# Changes to an antibody Fv directed at FabZ

The target was the bacterial 3-hydroxyacyl-[acyl-carrier-protein] dehydratase FabZ.

Target sequence (residues unprefixed): MSKVMLDSTAIQKIIPHRYPMLLIDRVEELVPGEMAVAKRNVTINEAVFNGHFPNNPVLPGALIVESLAQTGAVALLSQEDFKGKTAYFGGIESAEFRKVVRPGDTMRLEVHLEKVRGHIGLGKGVATVDGKRACTAELTFFID

Starting Fv (heavy chain H: and light chain L:, each numbered sequentially): VH: EVTLKESGPALVKPTQTLTLTCTFSGFSLVYSSPHVGWIRQPPGKALEWLANIDGDDDKHYNPSLKNRLTISKDTSKNQVVLTMTNMDPVDTATYYCARIEYGVFGVWGQGTMVTVSS VL: DIQMTQSPSSLSASVGDRVTITCLASEDIDDDLAWYQQKPGKAPKLLIYAAKILHSGVPSRFSGSGSGTDYTLTISSLQPEDFATYYCQQSYENPLTFGGGTKVEIK

In silico complex, binder last:
Amino acid sequence: MSKVMLDSTAIQKIIPHRYPMLLIDRVEELVPGEMAVAKRNVTINEAVFNGHFPNNPVLPGALIVESLAQTGAVALLSQEDFKGKTAYFGGIESAEFRKVVRPGDTMRLEVHLEKVRGHIGLGKGVATVDGKRACTAELTFFID
Amino acid sequence: EVTLKESGPALVKPTQTLTLTCTFSGFSLVYSSPHVGWIRQPPGKALEWLANIDGDDDKHYNPSLKNRLTISKDTSKNQVVLTMTNMDPVDTATYYCARIEYGVFGVWGQGTMVTVSS
Amino acid sequence: DIQMTQSPSSLSASVGDRVTITCLASEDIDDDLAWYQQKPGKAPKLLIYAAKILHSGVPSRFSGSGSGTDYTLTISSLQPEDFATYYCQQSYENPLTFGGGTKVEIK
């Protein structure tokens, strides 16, 4: 019995992101406070490809990192204790890009939360396309 | 946190089918469709990958064993099941299930020893 | 299939020693390499993924390096709890394959 855990409507009940900044399409794995796995389908009709780049559509690395951040936010804000709170970017401690992502690709976005100390959380994320790493990142979240 | 536990018979006769169950104890309660793999280790020998099942129910098998293996998932019970047909004494091993994290085996069960003999 | 060759098969060391273990892949695996620690009678424990990234909770004395086909696990100052068997594993392509193991013993 293969089932999608959270569709786009369900995601919007957990994180405040909306069009055009909601970047994850579904969540396939979720352990609140610990980890999430999301999917993002990259399509040619996204406005960013008008400018990035003409005749060479490439998903900006910053949007890969944002997609990972939203995945981490789902893991964080799905906890009962964080109901009504907002997670903000605290920092990008590291990011490495190994594969260009283009329209037609589906990203698998996996983020594990490693520690929360007061108002600051740390997460590690990996984005893959067809099983190959496109991005690894270490992110900090500020929780308000 | 999330833990995994293998269950199944300790002793199987040659030619019989082995069925192993991996049960998750996550307490998250919510909606997990885990990415899971099975690995075995014969006594005193190296680890051997058997099969994976991902969150979309895509299945991948070690091709050396692919006609003998079936992996399936019951997400409502937080269980993954591995079936291996036509067991032989060379299949005697400890069988592990593991949660796949970042494409590798991040959390392992304790393992269950399966002995194949008459 | 990608074969993983570990060396040495065993080594003896003292607490405080710097230990290195080598893993060779039969073809380029693009840093898709993990290291595991296994103590007798226990399941393996993930130490490092993507060749160099420490798994959560792993002490900083463990580090991974290398690229292409040649990878190394280093323990900068061996502790009593580090005596175990270590395995590398490639995750670049199926079938997933493991090295033969390196047993680290107390001298």

All structures and binding effects were model predictions, which experiments might not bear out.

## The heavy-chain loops and CDR-L2

The first mutant combined H:D56E with H:E101L. In CDR-H2, H:D56 had formed salt bridges with the target's R26 and K39 while lying near the acidic E28, and in CDR-H3, H:E101 had rested against H112. The result was a predicted loss. The longer glutamate lost both salt bridges and pressed against E28, probably leaving the repulsion uncompensated. H:L101 still met H112, but neighbouring H:Y102 lost its packing against E110 and its hydrogen bond to the K124 backbone.

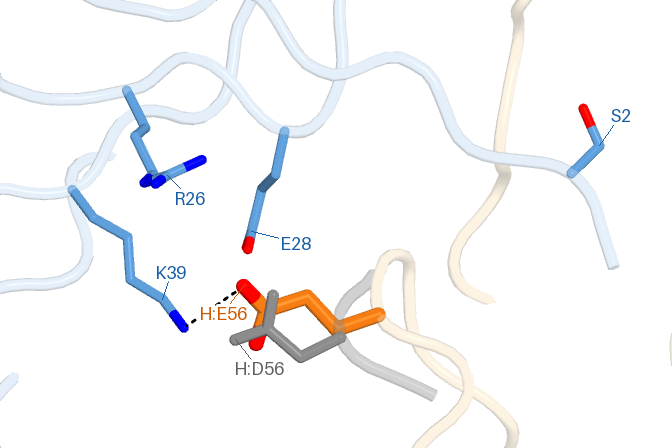
H:D56E near S2, R26, E28 and K39, with the old side chain in gray, the new one in orange and target residues in blue. Dashes in these pictures mark polar contacts in a single prediction; the text counts only contacts that most of the models share.

The second mutant, also made from the starting design, carried H:Y102F and L:S56N. Besides its bond to K124, H:Y102 had hydrogen-bonded through its own backbone to E110 and lain across the strand residues E110, H112, K124 and V126. L:S56, in CDR-L2, had touched E114. Predicted affinity rose, and this mutant became the running best.

Phenylalanine gave up the bond to K124 but kept the other contacts and added G125, while L:N56 stayed against E114. Elsewhere, H:S32 reached M5 and H:H35 lost a backbone hydrogen bond to E29. Without its hydroxyl, the ring may have settled better over the glycine, although the two changes were not tested separately.

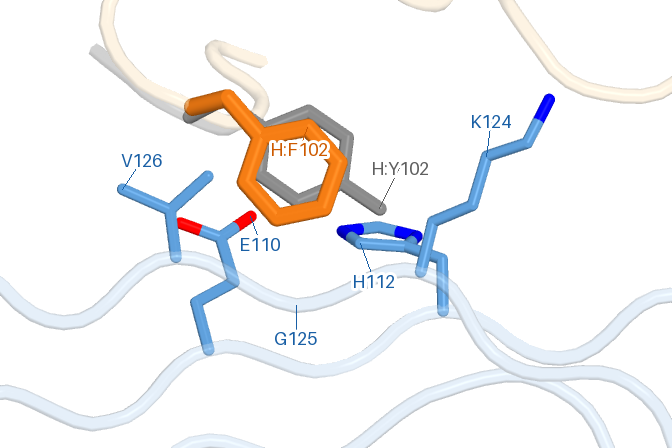
H:Y102F with target residues E110, H112, K124, G125 and V126.

## CDR-H3 with CDR-L1 and CDR-H1

Next, H:F102Y returned the hydroxyl to the ring lying over G125 and V126, and L:D32E lengthened a CDR-L1 aspartate that had formed a salt bridge with R133. The calculation disfavored the pair. Tyrosine recovered the hydrogen bond to K124 but no longer packed against K124 or G125, whereas L:E32 kept the salt bridge and also leaned on R133. The lost packing offered one explanation, though the more flexible glutamate might have carried its own cost.

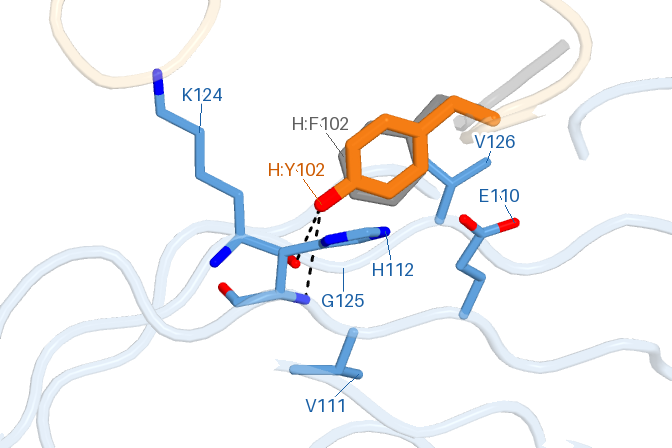
H:F102Y among target residues E110, V111, H112, K124, G125 and V126.

The fourth mutant introduced H:H35T, replacing a CDR-H1 histidine hydrogen-bonded to R108, and H:F102Q, replacing the ring on the target's strands. Predicted affinity fell sharply. The Fv could not be placed reliably on the target, so no new contacts could be read. Removing both rings may have left the two loops poorly supported, but neither change could be blamed alone.

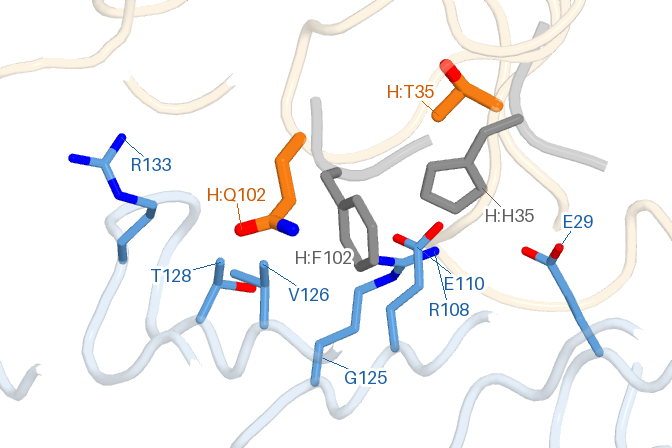
H:F102Q and H:H35T laid onto the earlier design's pose, near E29, R108, E110, G125 and V126.

In the fifth mutant, H:H35N altered the same partner of R108, and L:N56S restored serine beside E114. The combination was predicted to be neutral and was not carried forward. H:N35 only grazed E29 and R108, L:S56 still touched E114, and H:S32 lost M5. Unless the effects cancelled, neither the bond to R108 nor L:N56 mattered much, which pointed to H:Y102F as the likelier source of the earlier gain.

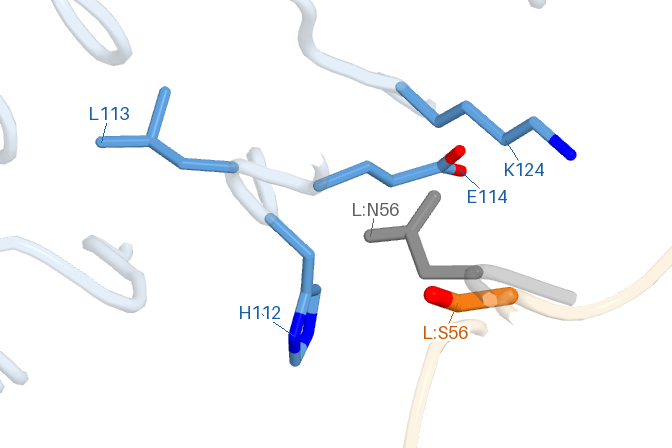
L:N56S beside target residues H112, L113, E114 and K124.

The sixth mutant paired H:Y31M with H:F102Y. In the running best, H:Y31 had lain against E29 and V31, and H:F102 had covered the patch around G125. This pairing was predicted to be deleterious. Methionine kept only a marginal contact with E29, and L:D31 came close to the like-charged E96. Because H:Y102 retained all the packing and bonded to K124, lost packing there could not explain this result. The weaker CDR-H1 contact, the repulsion or the cost of burying a hydroxyl might have done so.

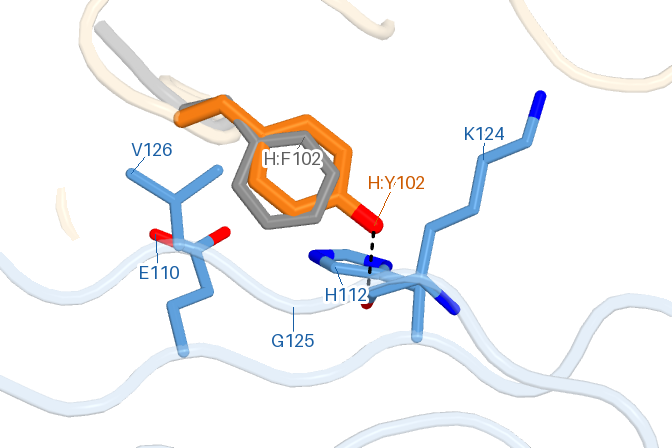
H:F102Y with target residues E110, H112, K124, G125 and V126.

H:S33E and H:R99T then changed two lightly engaged residues. H:S33 had brushed K3, E28 and E29, while H:R99, salt-bridged to E29 in the starting design, now only skimmed V31, M35 and H112. A large predicted loss followed, and no dependable binding arrangement emerged. Adding a negative charge and removing a positive one near E28 and E29 plausibly caused repulsion, though the arginine may also have supported the base of CDR-H3.

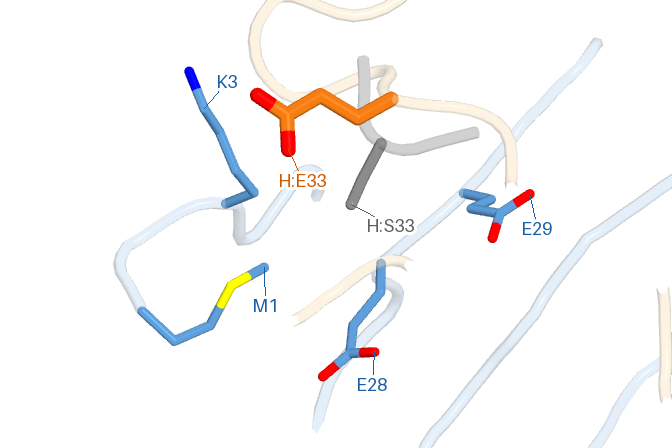
H:S33E laid onto the earlier design's pose, beside M1, K3, E28 and E29.

The eighth mutant brought together H:H35Q, at the histidine bonded to R108, and H:E101L, at the glutamate against H112. It was strongly disfavored by the calculation. The modelled complex was too uncertain for contacts to explain why. Since asparagine had been tolerated in place of H:H35, histidine itself did not seem essential, leaving the shape of glutamine, the leucine or their combination as possible causes.

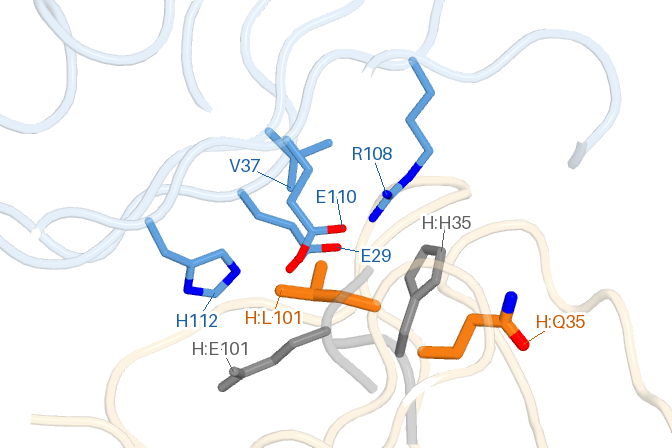
H:E101L and H:H35Q laid onto the earlier design's pose, with E29, V37, R108, E110 and H112.

The ninth mutant combined H:V30T, at a CDR-H1 valine touching M5 and P32, with L:N56S, at the asparagine against E114. Predicted affinity was essentially unchanged, and the running best stood. Threonine made no persistent contact with the target, H:S32 lost M5, and L:S56 again kept E114. The hydrophobic contacts around M5 therefore appeared to contribute little.

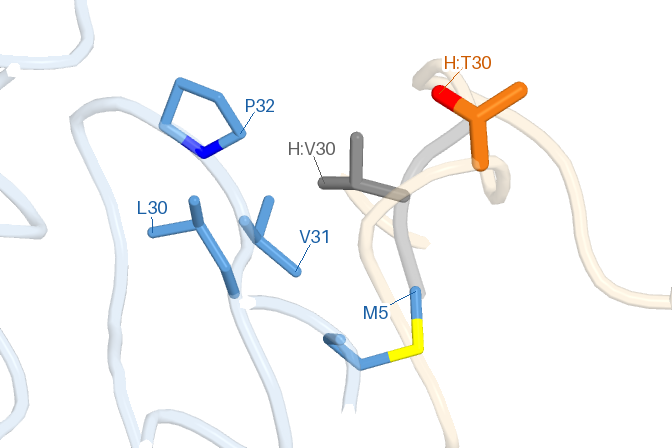
H:V30T near target residues M5, L30, V31 and P32.

In the tenth mutant, H:F102M put a flexible chain in place of the ring on the strands, and L:D32A removed the carboxylate paired with R133. Together they produced a predicted loss. Methionine preserved the ring's contacts except that with K124, and alanine scarcely reached R133. L:A50 also lost R133, and H:S32 lost M5. The loosened hold on R133 seemed the likelier cause, although methionine may have covered the strands less well.

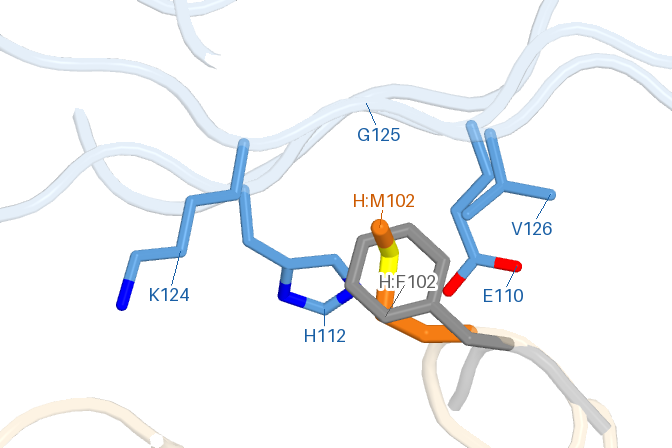
H:F102M with target residues E110, H112, K124, G125 and V126.

H:Y31Q and H:F102W followed, replacing the tyrosine against E29 and V31 and enlarging the ring over G125. Predicted affinity fell. Tryptophan reproduced the contacts of phenylalanine without adding any, while H:Q31 found no lasting partner and H:S32 lost M5. As with H:Y31M, losing aromatic packing in CDR-H1 was a plausible cost, but a penalty for the bulkier tryptophan could not be excluded.

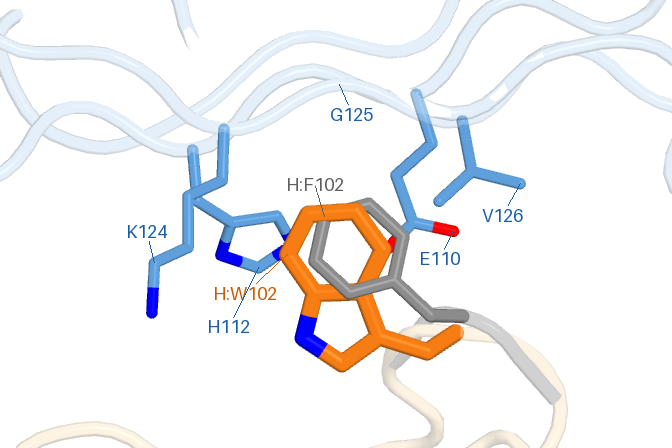
H:F102W with target residues E110, H112, K124, G125 and V126.

## The surroundings of E29 and the neighbouring strands

The twelfth mutant carried H:R99K and L:A50V. H:R99 had made only glancing contacts with V31, M35 and H112, and L:A50, in CDR-L2, had rested on R133. The pair was predicted to be beneficial and joined H:Y102F and L:S56N in the running best.

Lysine formed a salt bridge with E29, and valine remained against R133. H:H35 now packed against R108 and L:N56 hydrogen-bonded to the L113 backbone, although L:D31 lost its packing against R98. The shorter lysine probably placed its charge better for E29, and valine may have covered more of the aliphatic stem of R133. Their separate shares remained unknown.

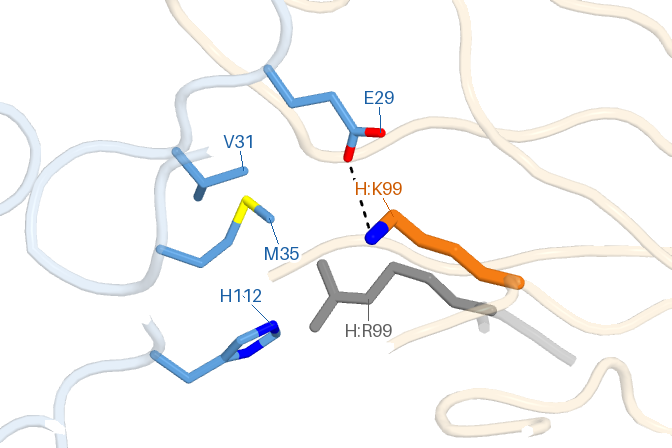
H:R99K among target residues E29, V31, M35 and H112.

On this background, H:F27Y changed a CDR-H1 ring that had touched M1, and H:F102Q changed the ring now resting on E110, H112, G125 and V126. The calculation showed no clear preference, so neither was kept. H:Y27 hydrogen-bonded to E29 and lay against E29 and V31, while H:Q102 lost G125 but bonded to the K124 backbone. H:S33 gained a bond to the K3 backbone, and H:H35 lost its packing against R108. Either the new contacts offset the missing ring, or glutamine was an adequate substitute in this setting.

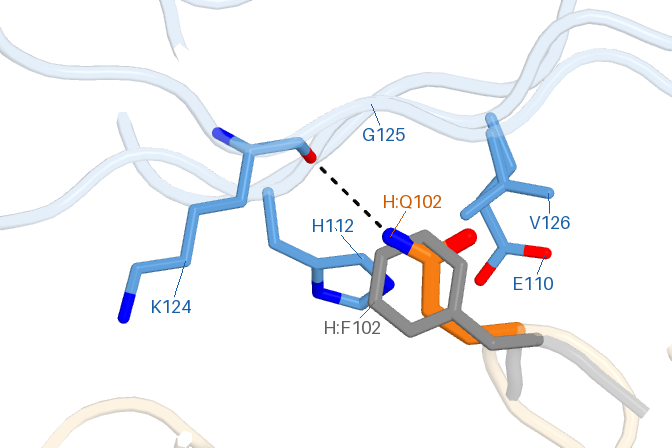
H:F102Q with target residues E110, H112, K124, G125 and V126.

The fourteenth mutant joined H:L29P, at a CDR-H1 leucine on the fringe of V4, L30 and P32, to H:E101L, at the glutamate against H112. The outcome was a predicted loss. Proline just reached P32, H:L101 kept H112 and H:Y31 gained L30, but the packing of H:H35 against R108 and the bond from L:N56 to L113 disappeared. Proline may have reshaped its loop. However, H:E101L had now been disfavored with three different partners, suggesting that the glutamate offered something beyond packing.

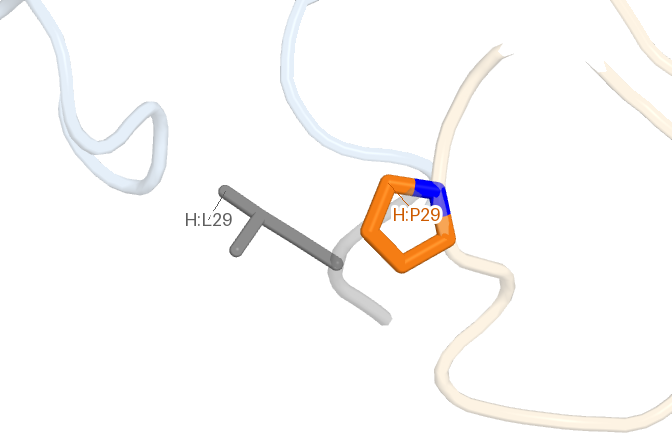
H:L29P with the old binder laid onto the new pose and no target residue near enough to be drawn.

The fifteenth mutant combined H:K99Y, at the lysine paired with E29, and H:F102N, at the ring spanning the strands. It was disfavored by the calculation. Tyrosine reduced the salt bridge to a hydrogen bond, asparagine kept E110 and V126 but lost H112 and G125, and H:H35 no longer packed against R108. Both the missing charge and the smaller packing surface could have contributed.

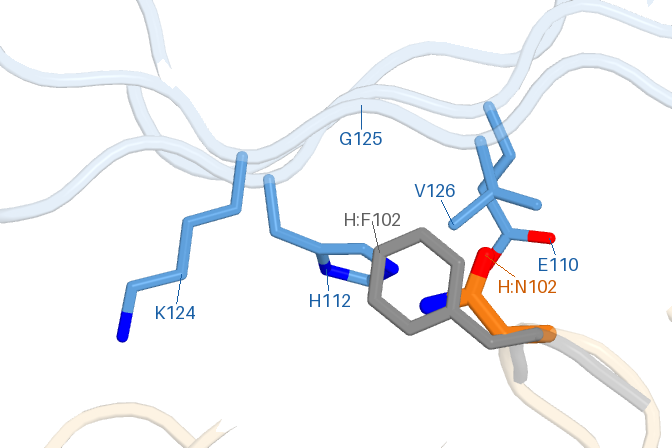
H:F102N with target residues E110, H112, K124, G125 and V126.

## The interface as a whole

The overall best was the twelfth mutant, carrying H:R99K, H:Y102F, L:A50V and L:S56N. It showed a large predicted gain over the starting design, and its interface was modelled with confidence.

Final sequence: VH: EVTLKESGPALVKPTQTLTLTCTFSGFSLVYSSPHVGWIRQPPGKALEWLANIDGDDDKHYNPSLKNRLTISKDTSKNQVVLTMTNMDPVDTATYYCAKIEFGVFGVWGQGTMVTVSS VL: DIQMTQSPSSLSASVGDRVTITCLASEDIDDDLAWYQQKPGKAPKLLIYVAKILHNGVPSRFSGSGSGTDYTLTISSLQPEDFATYYCQQSYENPLTFGGGTKVEIK

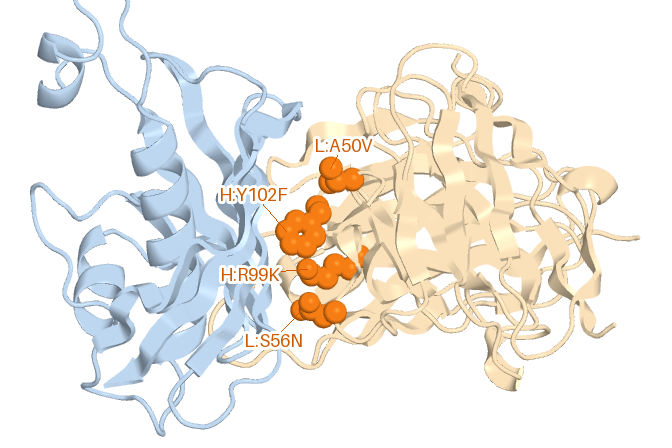
The final complex, with the target in pale blue, the binder in pale orange and side chains that differ from the start as orange spheres.

On the heavy chain, the predictions favored a CDR-H3 with a positive charge reaching E29 (H:K99), a glutamate against H112 (H:E101), and a plain aromatic ring over G125 and V126 (H:F102) whose backbone bonded to E110. No mutant replacing that ring was preferred, although glutamine was tolerated alongside H:F27Y.

On the light chain, the favored design met basic residues with acids, L:D30 and L:D31 at R98 and L:D32 at R133, and paired L:K52 with E96. The hydrophobic L:V50 and L:I53 lay against R133 and T136, while the backbones of L:L54 and L:Y92 bonded to K124 and K132. A small polar residue, either L:N56 or L:S56, suited E114.

The predictions argued against added negative charge near E28 and E29, loss of the charge at H:K99 or L:D32, removal of the H:Y31 ring, leucine at H:E101 and proline at H:L29. Mutants that lengthened H:D56, or put threonine or glutamine at H:H35, were also disfavored. Because every mutant carried two changes, these preferences at single positions remained inferences.